# Variants of a minibinder against Pre-mRNA-processing factor 19

The target is Pre-mRNA-processing factor 19 from *Emiliania huxleyi*.

Target sequence: MKGHDGAVHRVRLHPRAAVAVSAGADASVRVWSTEERTETAKMALHAAAVTDVSIHPTGDYAVSASADGSWKVADLSSGGCVLSVEDAASLGSGGFSCSEIHPDGLILGTGTGTSAKVWDIKSRANVASFDVEQPVSCLSFSENGFYLATGGAEGALKLWDLRKLKNIHTIDVGAPVRSAAFDFSGQFLAAAAGTTSLYETKSWASLAQHKAAASGVSFGAAASLLAAAGPDGKLTLYGSA

Starting binder sequence: MSYLIYQIPEKDVFKIYDKLAKENGGKMDFDKFKEATEKYFASKGVTAFDDFLFNVVMELLMSM

Predicted starting complex, target first:
């Protein structure tokens, strides 16, 4: 990705079009044609590194989170910022480190320092905060919208009930958690850390532990395939037998 | 829970991309790239190549 003047922290693919959106250390969000692998837009939205970006379920907007302590919504057709939220508490903790849009498209999750925050996008309000012991590096919403998983340097996956606003379970992963994902059905949670691990939702029982270290995990449709990427220079794919 | 495990060298995916881009004057024909990647994954035993798996490949390439 030669358009950014620094590291790229996140790439997200558009759900329906041949378009990607990237978050860069150069404080920009950029839009790419995946067919031409060329930059089609640059959005200089932030004053510091953009640490995460998500595409709204409609495909019409991107939400970016930055080390400048702000998150913003941009209209992908116009390239214009349509909503901006600045959080002084997050700036004081080094800004946002990660973000993800809730499946309903109305709620945003962000990580900053040792806190995971939940925002109502329309009202711009921080509606919940969850505190952890060491910095948050990743978060994932369950598809039914009831759970938030947070992972970070403490080597734990914490499970939060969004209706009760409480920690309902903590999984000891044993190494800093770099990525977490729920599958579309809501039956499984995967984590990338010193291992690639799989857990059953509700019971949170460990279903599998693979010694392949990973920096990212994601599920395919119906949880038939789990993909993990890590420092070994290999893409590892796990499928149910 | 039984698992089928496949390990795909990332460099082999990059080589497919580079070869096809070079053959097409520096631009990528995504249909040809998807087809070539599907054939390579099938040669490694991954027979269910779909949009999810192609998107994973694309995110890998774009993170470079």
């Amino acid at each position: 990705m030669k358009g950014h003047d620094g590291a790229v922290h996140r790439v997200r693919l558009h759900p329906r079009a041949a378009v990607a959106v990237s978050a860069g250390a150069d404080a920009s969000v950029r839009v790419w044609s995946t067919e031409e692998r060329t930059e089609t837009a640059k959005m200089a939205l932030h004053a510091a590194a953009v640490t995460d970006v998500s595409i709204h379920p409609t495909g019409d907007y991107a939400v970016s989170a930055s080390a400048d302590g702000s998150w913003k919504v941009a209209d992908l057709s116009s390239g214009g910022c349509v909503l901006s939220v600045e959080d002084a508490a997050s700036l004081g903790s080094g800004g946002f480190s990660c973000s993800e849009i809730h499946p309903d498209g109305l709620i945003l999750g962000t990580g900053t320092g040792t806190s995971a925050k939940v925002w109502d996008i329309k009202s711009r309000a921080n509606v919940a905060s969850f505190d952890v012991e060491q910095p948050v590096s990743c978060l994932s919403f369950s598809e039914n919208g009831f759970y938030l998983a947070t992972g970070g340097a403490e080597g734990a996956l914490k499970l939060w009930d969004l209706r009760k606003l409480k920690n309902i379970h903590t999984i000891d992963v044993g190494a800093p958690v770099r990525s977490a994902a729920f599958d579309f059905s809501g039956q499984f949670l995967a984590a990338a850390a010193g291992t690639t691990s799989l857990y059953e939702t509700k019971s949170w029982a460990s279903l599998a532990q693979h010694k392949a270290a990973a920096s990212g995990v994601s599920f395919g449709a119906a949880a038939s395939l789990l993909a993990a990427a890590g420092p070994d220079g290999k893409l590892t794919l796990y499928g149910s037998a | 829970m039984s698992y089928l495990i496949y390990q795909i060298p990332e460099k082999d995916v990059f080589k497919i991309y580079d070869k096809l881009a070079k053959e097409n004057g520096g631009k990528m024909d995504f249909d040809k790239f998807k087809e070539a990647t599907e054939k390579y994954f099938a040669s490694k035993g991954v027979t269910a190549f779909d949009d999810f798996l192609f998107n994973v490949v694309m995110e890998l390439l774009m993170s470079m």

Every structure and every effect on binding described here is a computational prediction, not a measurement.

## The binder's third helix and first strand

The first variant, L61E, replaces a leucine in the binder's third helix. Its contacts are unknown because the starting design cannot be placed reliably on the target. The variant is predicted to bind worse. Its placement is also uncertain, so contacts cannot explain the loss.

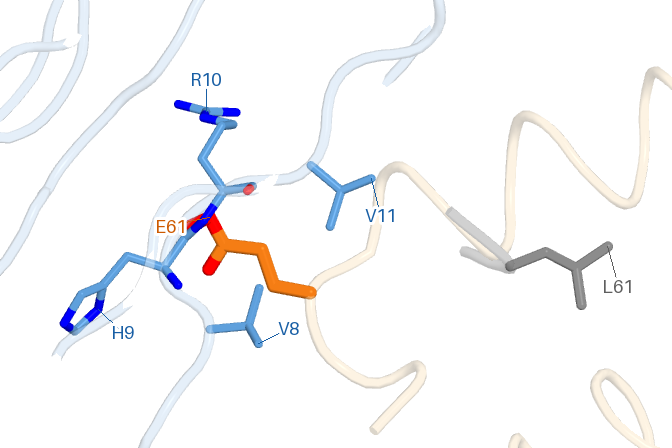
Binder change L61E near target V8, H9, R10 and V11, with the old binder laid onto the new pose, the old side chain gray, the new one orange and target residues blue. Dashes in these pictures mark polar contacts in a single prediction; some don't hold up in repeat predictions, and the text doesn't count them.

I8L exchanges an isoleucine in the binder's first strand, with no established partners, for its isomer. Predicted binding is about the same, and the binder's position stays unresolved.

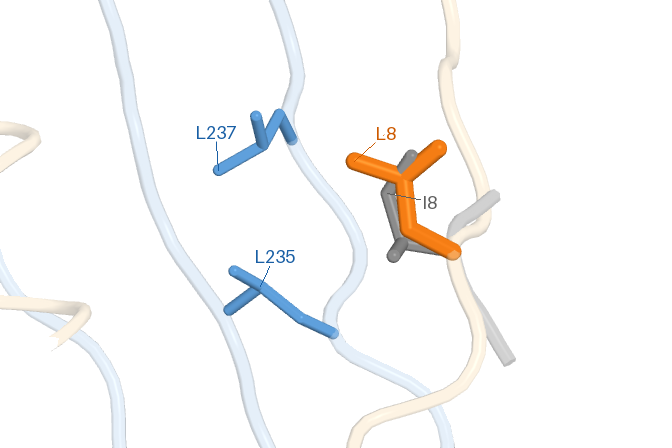
Binder change I8L with target L235 and L237.

In the same strand, I5K replaces another isoleucine whose contacts are undefined. The variant is predicted to bind much like the parent sequence. The lysine lies against target T236 and Y238, apparently without net benefit.

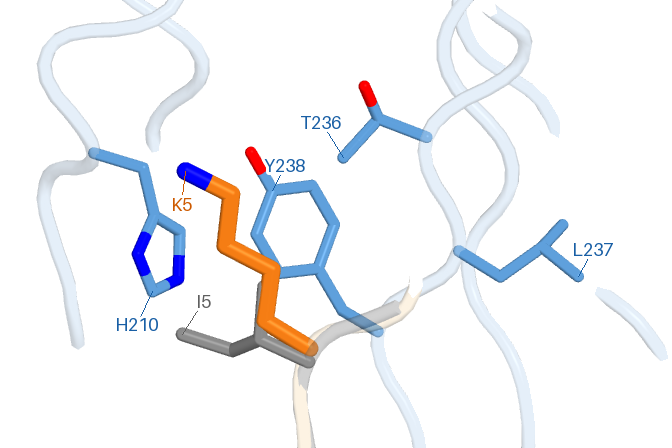
Binder change I5K with target H210, T236, L237 and Y238.

V56W/E59F puts aromatic rings at two third-helix positions with no known partners. This pair is predicted to bind worse. No reliable placement emerges, and although added bulk may be responsible, neither change can be singled out.

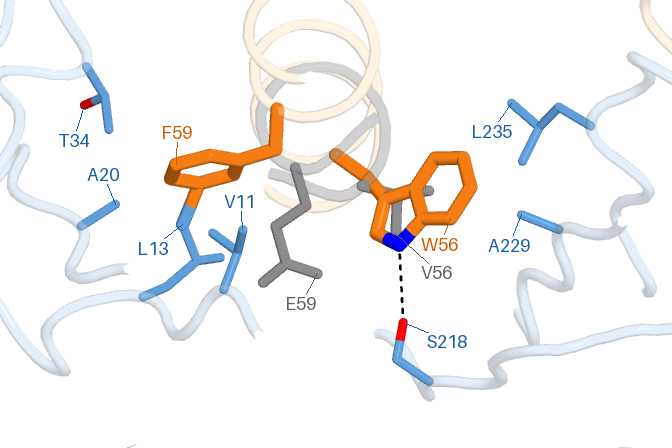
Binder changes V56W/E59F with target residues including L13, A229 and L235.

L53S/E59S substitutes small polar serines for a leucine and a glutamate on this unplaced helix. Modelled binding is worse, and the contacts remain unclear.

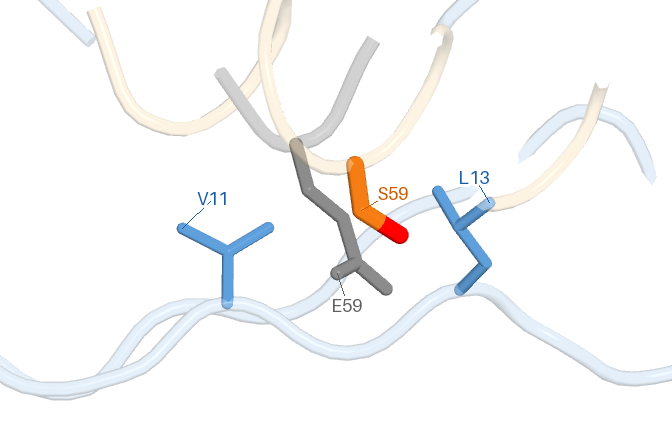
Binder change E59S, from L53S/E59S, with target V11 and L13.

E59L makes the same glutamate hydrophobic. The prediction hardly moves, and the leucine has no dependable contacts to interpret.

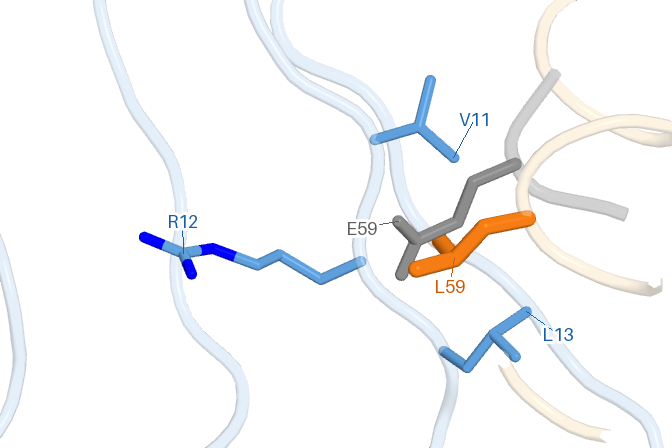
Binder change E59L with target V11, R12 and L13.

E59S alone shortens that side chain and removes its charge. It is predicted to bind about as well as the parent sequence. The serine touches target L13, and its tolerance here suggests that losing binder L53 is what hurts L53S/E59S.

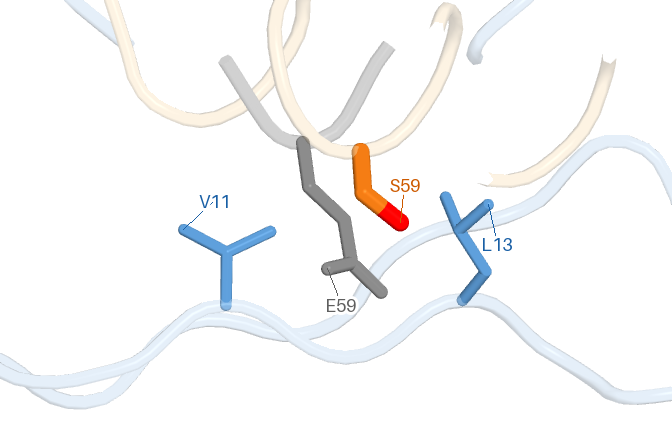
Binder change E59S with target V11 and L13.

E59I gives the position a branched hydrophobic side chain. Again, predicted binding is essentially unchanged. Isoleucine also meets target L13, but this contact seems insufficient to help, and the starting design remains the parent sequence.

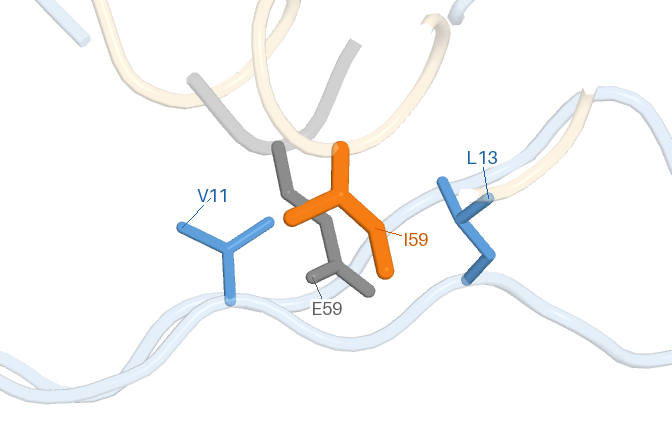
Binder change E59I with target V11 and L13.

Back in the first strand, L4K replaces a leucine of undetermined contacts with lysine. The variant is predicted to bind far better and becomes the parent sequence. Binder K4 forms a backbone hydrogen bond with target G239, as in paired strands. Leucine could make that bond too, so the lysine may instead help by suiting an exposed position and favoring this alignment.

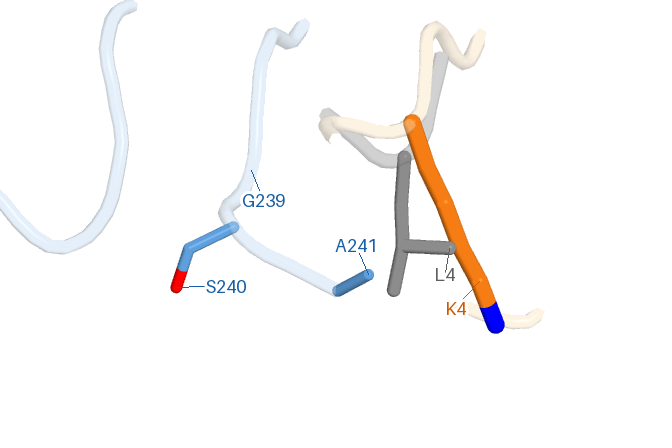
Binder change L4K with target G239, S240 and A241.

## Contacts around target G233, E35, S218 and R37

E10L/E59I removes two binder glutamates. E10, in the first helix, touches target G233 and K234 and shares a backbone hydrogen bond with G233, while E59 rests against target L13. The combination is predicted to bind worse. Those contacts persist and L10 adds target L235, but among other shifts, binder F14 loses target R37 and binder M62 loses target A20. The contacts offer no clear cause.

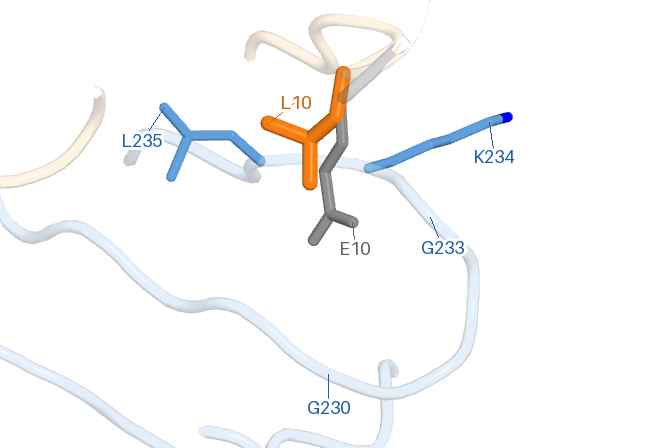
Binder change E10L, from E10L/E59I, with target G233, K234 and L235.

M28R alters a binder loop residue that lies against target E35 and shares a backbone hydrogen bond with it. Predicted binding is worse. Arginine still touches E35, but the hydrogen bond disappears, as do the contacts of binder K27 with target E35 and E36 and of binder F14 with target R37. A displaced loop probably outweighs any attraction between the charges.

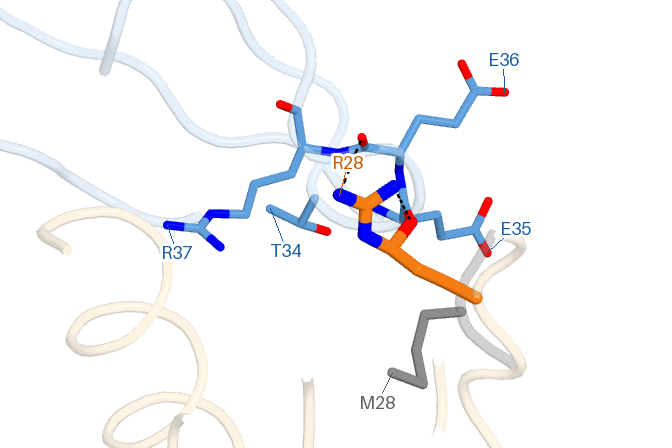
Binder change M28R with target T34, E35, E36 and R37.

F52W enlarges a third-helix ring nestled against target S218, F219, G220, L225 and A227. This variant is predicted to bind better and is carried forward. Tryptophan keeps those neighbors and adds hydrogen bonds to S218 and the F219 backbone. The site appears to suit an aromatic residue whose ring can also donate a hydrogen bond, which phenylalanine's cannot.

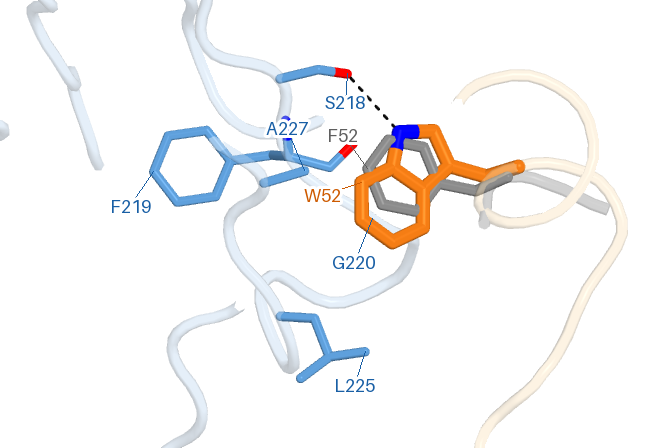
Binder change F52W with target S218, F219, G220, L225 and A227.

E10L now comes alone, replacing the glutamate that adjoins target G233 and K234. It is predicted to bind better and joins the parent sequence. Leucine retains both contacts and the backbone bond, while binder L60 gains target A229 and L235 and binder E59 gains target V11. Some contacts elsewhere lapse, so the helices may be settling into a better overall fit. The earlier loss with E10L/E59I may therefore reflect E59I, although the parent sequences differ.

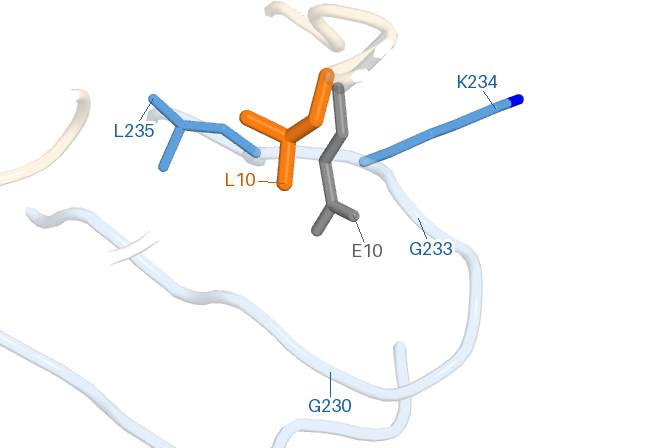
Binder change E10L with target G230, G233, K234 and L235.

F14K/W52F replaces the first-helix phenylalanine lying against target R37 and reverts the tryptophan bonded to target S218 and F219. The variant is predicted to bind far worse. Binder K14 brings positive charge close to R37, and F52 lacks the tryptophan's hydrogen bonds. The reversion undoes a predicted gain, and repulsion plausibly adds to the cost.

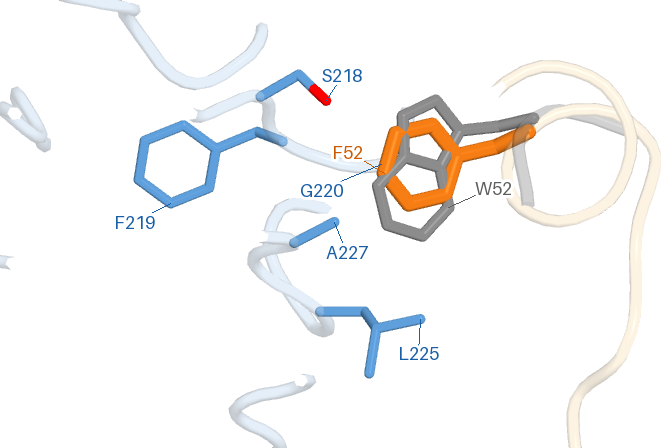
Binder change W52F, from F14K/W52F, with target S218, F219, G220, L225 and A227.

F14E/M28N changes the same neighbor of target R37, along with the loop methionine bonded to target E35. Predicted binding is better, and both changes enter the parent sequence. Binder E14 forms a salt bridge with R37, and N28 preserves the backbone bond to E35. Binder D18 also gains a salt bridge with R37, and binder Y17 a hydrogen bond to its backbone. Charge complementarity is a likely explanation, though neither change is tested alone.

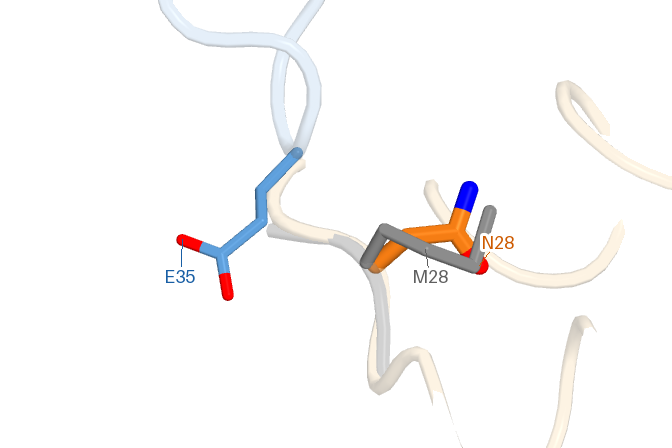
Binder change M28N, from F14E/M28N, with target E35.

## Contacts around target T236, T34, L13 and A221

Q7Y/F30K replaces a strand glutamine touching target K234 and T236 and a second-helix phenylalanine touching target T34 and E35. The pair is predicted to bind worse. Binder Y7 keeps T236 and hydrogen-bonds to target H210 but leaves K234. Binder K30 makes no lasting contact, and K27 loses target E36. Removing the phenylalanine may loosen the hold on this target loop, but the two effects cannot be separated.

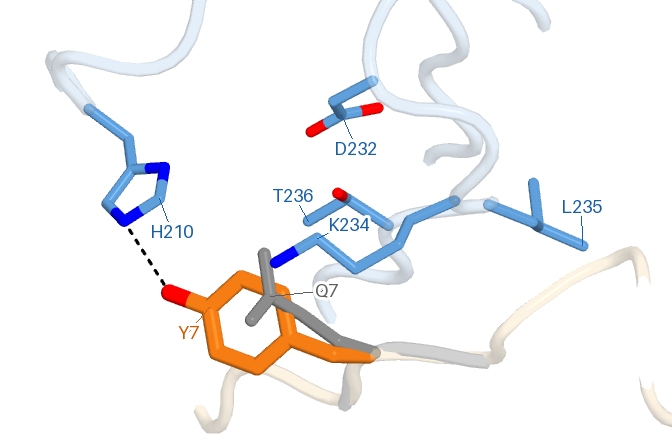
Binder change Q7Y, from Q7Y/F30K, with target H210, K234 and T236.

N55D puts a negative charge on a third-helix residue beside target L13. Binding is predicted to stay about level, so the parent sequence stands. Aspartate keeps the contact, presumably because its shape resembles asparagine's.

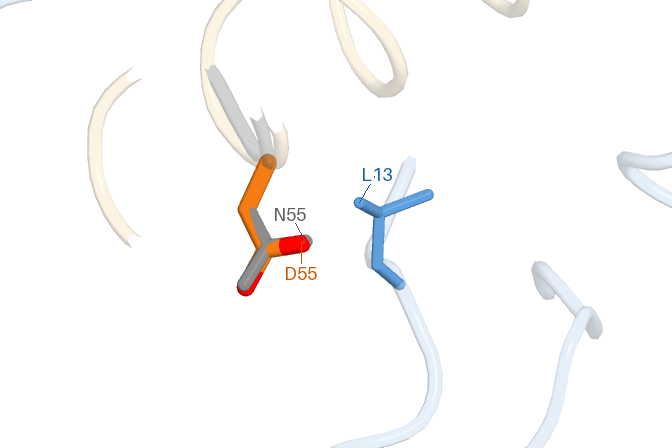
Binder change N55D with target L13.

D50L replaces a binder loop aspartate that only grazes target A221. The variant is predicted to bind worse. Leucine finds no stable partner, so it may leave hydrophobic surface exposed or disturb the loop.

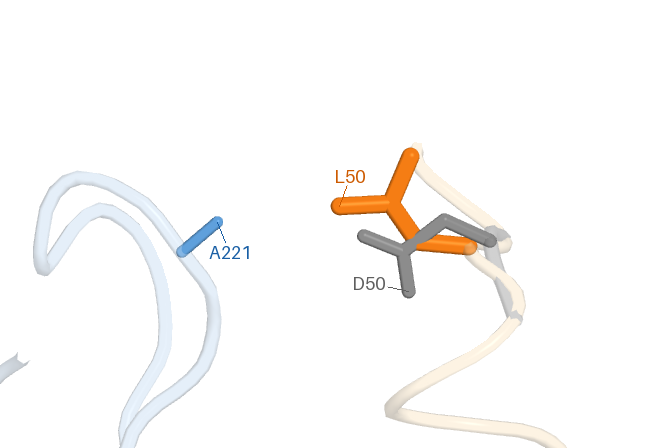
Binder change D50L with target A221.

## The interface as a whole

The best design carries L4K/E10L/F14E/M28N/F52W. It is predicted to bind far better than the start, with a confidently modelled interface.

Final binder sequence: MSYKIYQIPLKDVEKIYDKLAKENGGKNDFDKFKEATEKYFASKGVTAFDDWLFNVVMELLMSM

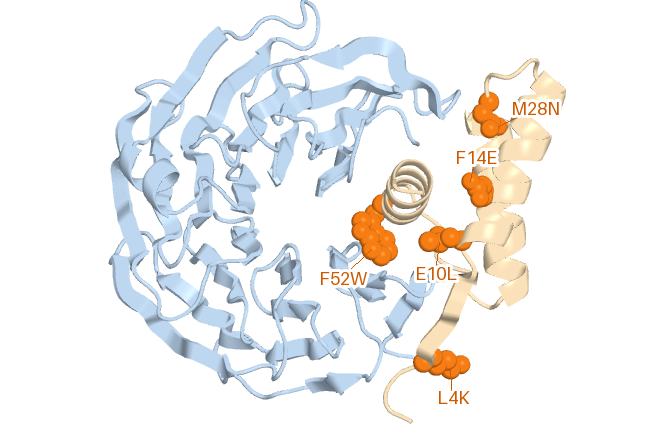
The final complex, with the target pale blue, the binder pale orange and side chains that differ from the start as orange spheres.

The predictions favor a binder that pairs its backbone with target G239, L237, L235 and G233 through positions 4, 6, 8 and 10. Lysine is preferred to leucine at 4, and leucine to glutamate at 10, at least alongside W52 and E59. Hydrophobic binder residues F41, V46, L53, V56 and L60 cover the target surface at L235 and L237, while tryptophan at 52 supplies both aromatic contact and hydrogen bonding around target S218 and F219.

Along target T34 to R37, the favored binder presents acidic residues at 14 and 18 to the arginine, aromatic residues at 17 and 30, and a residue at 28 that preserves the backbone bond to target E35.

The predictions disfavor glutamate at binder position 61, arginine at 28, leucine at 50 and probably serine at 53. Lysine at 14 or 30 also looks best avoided, although that evidence comes only from paired changes.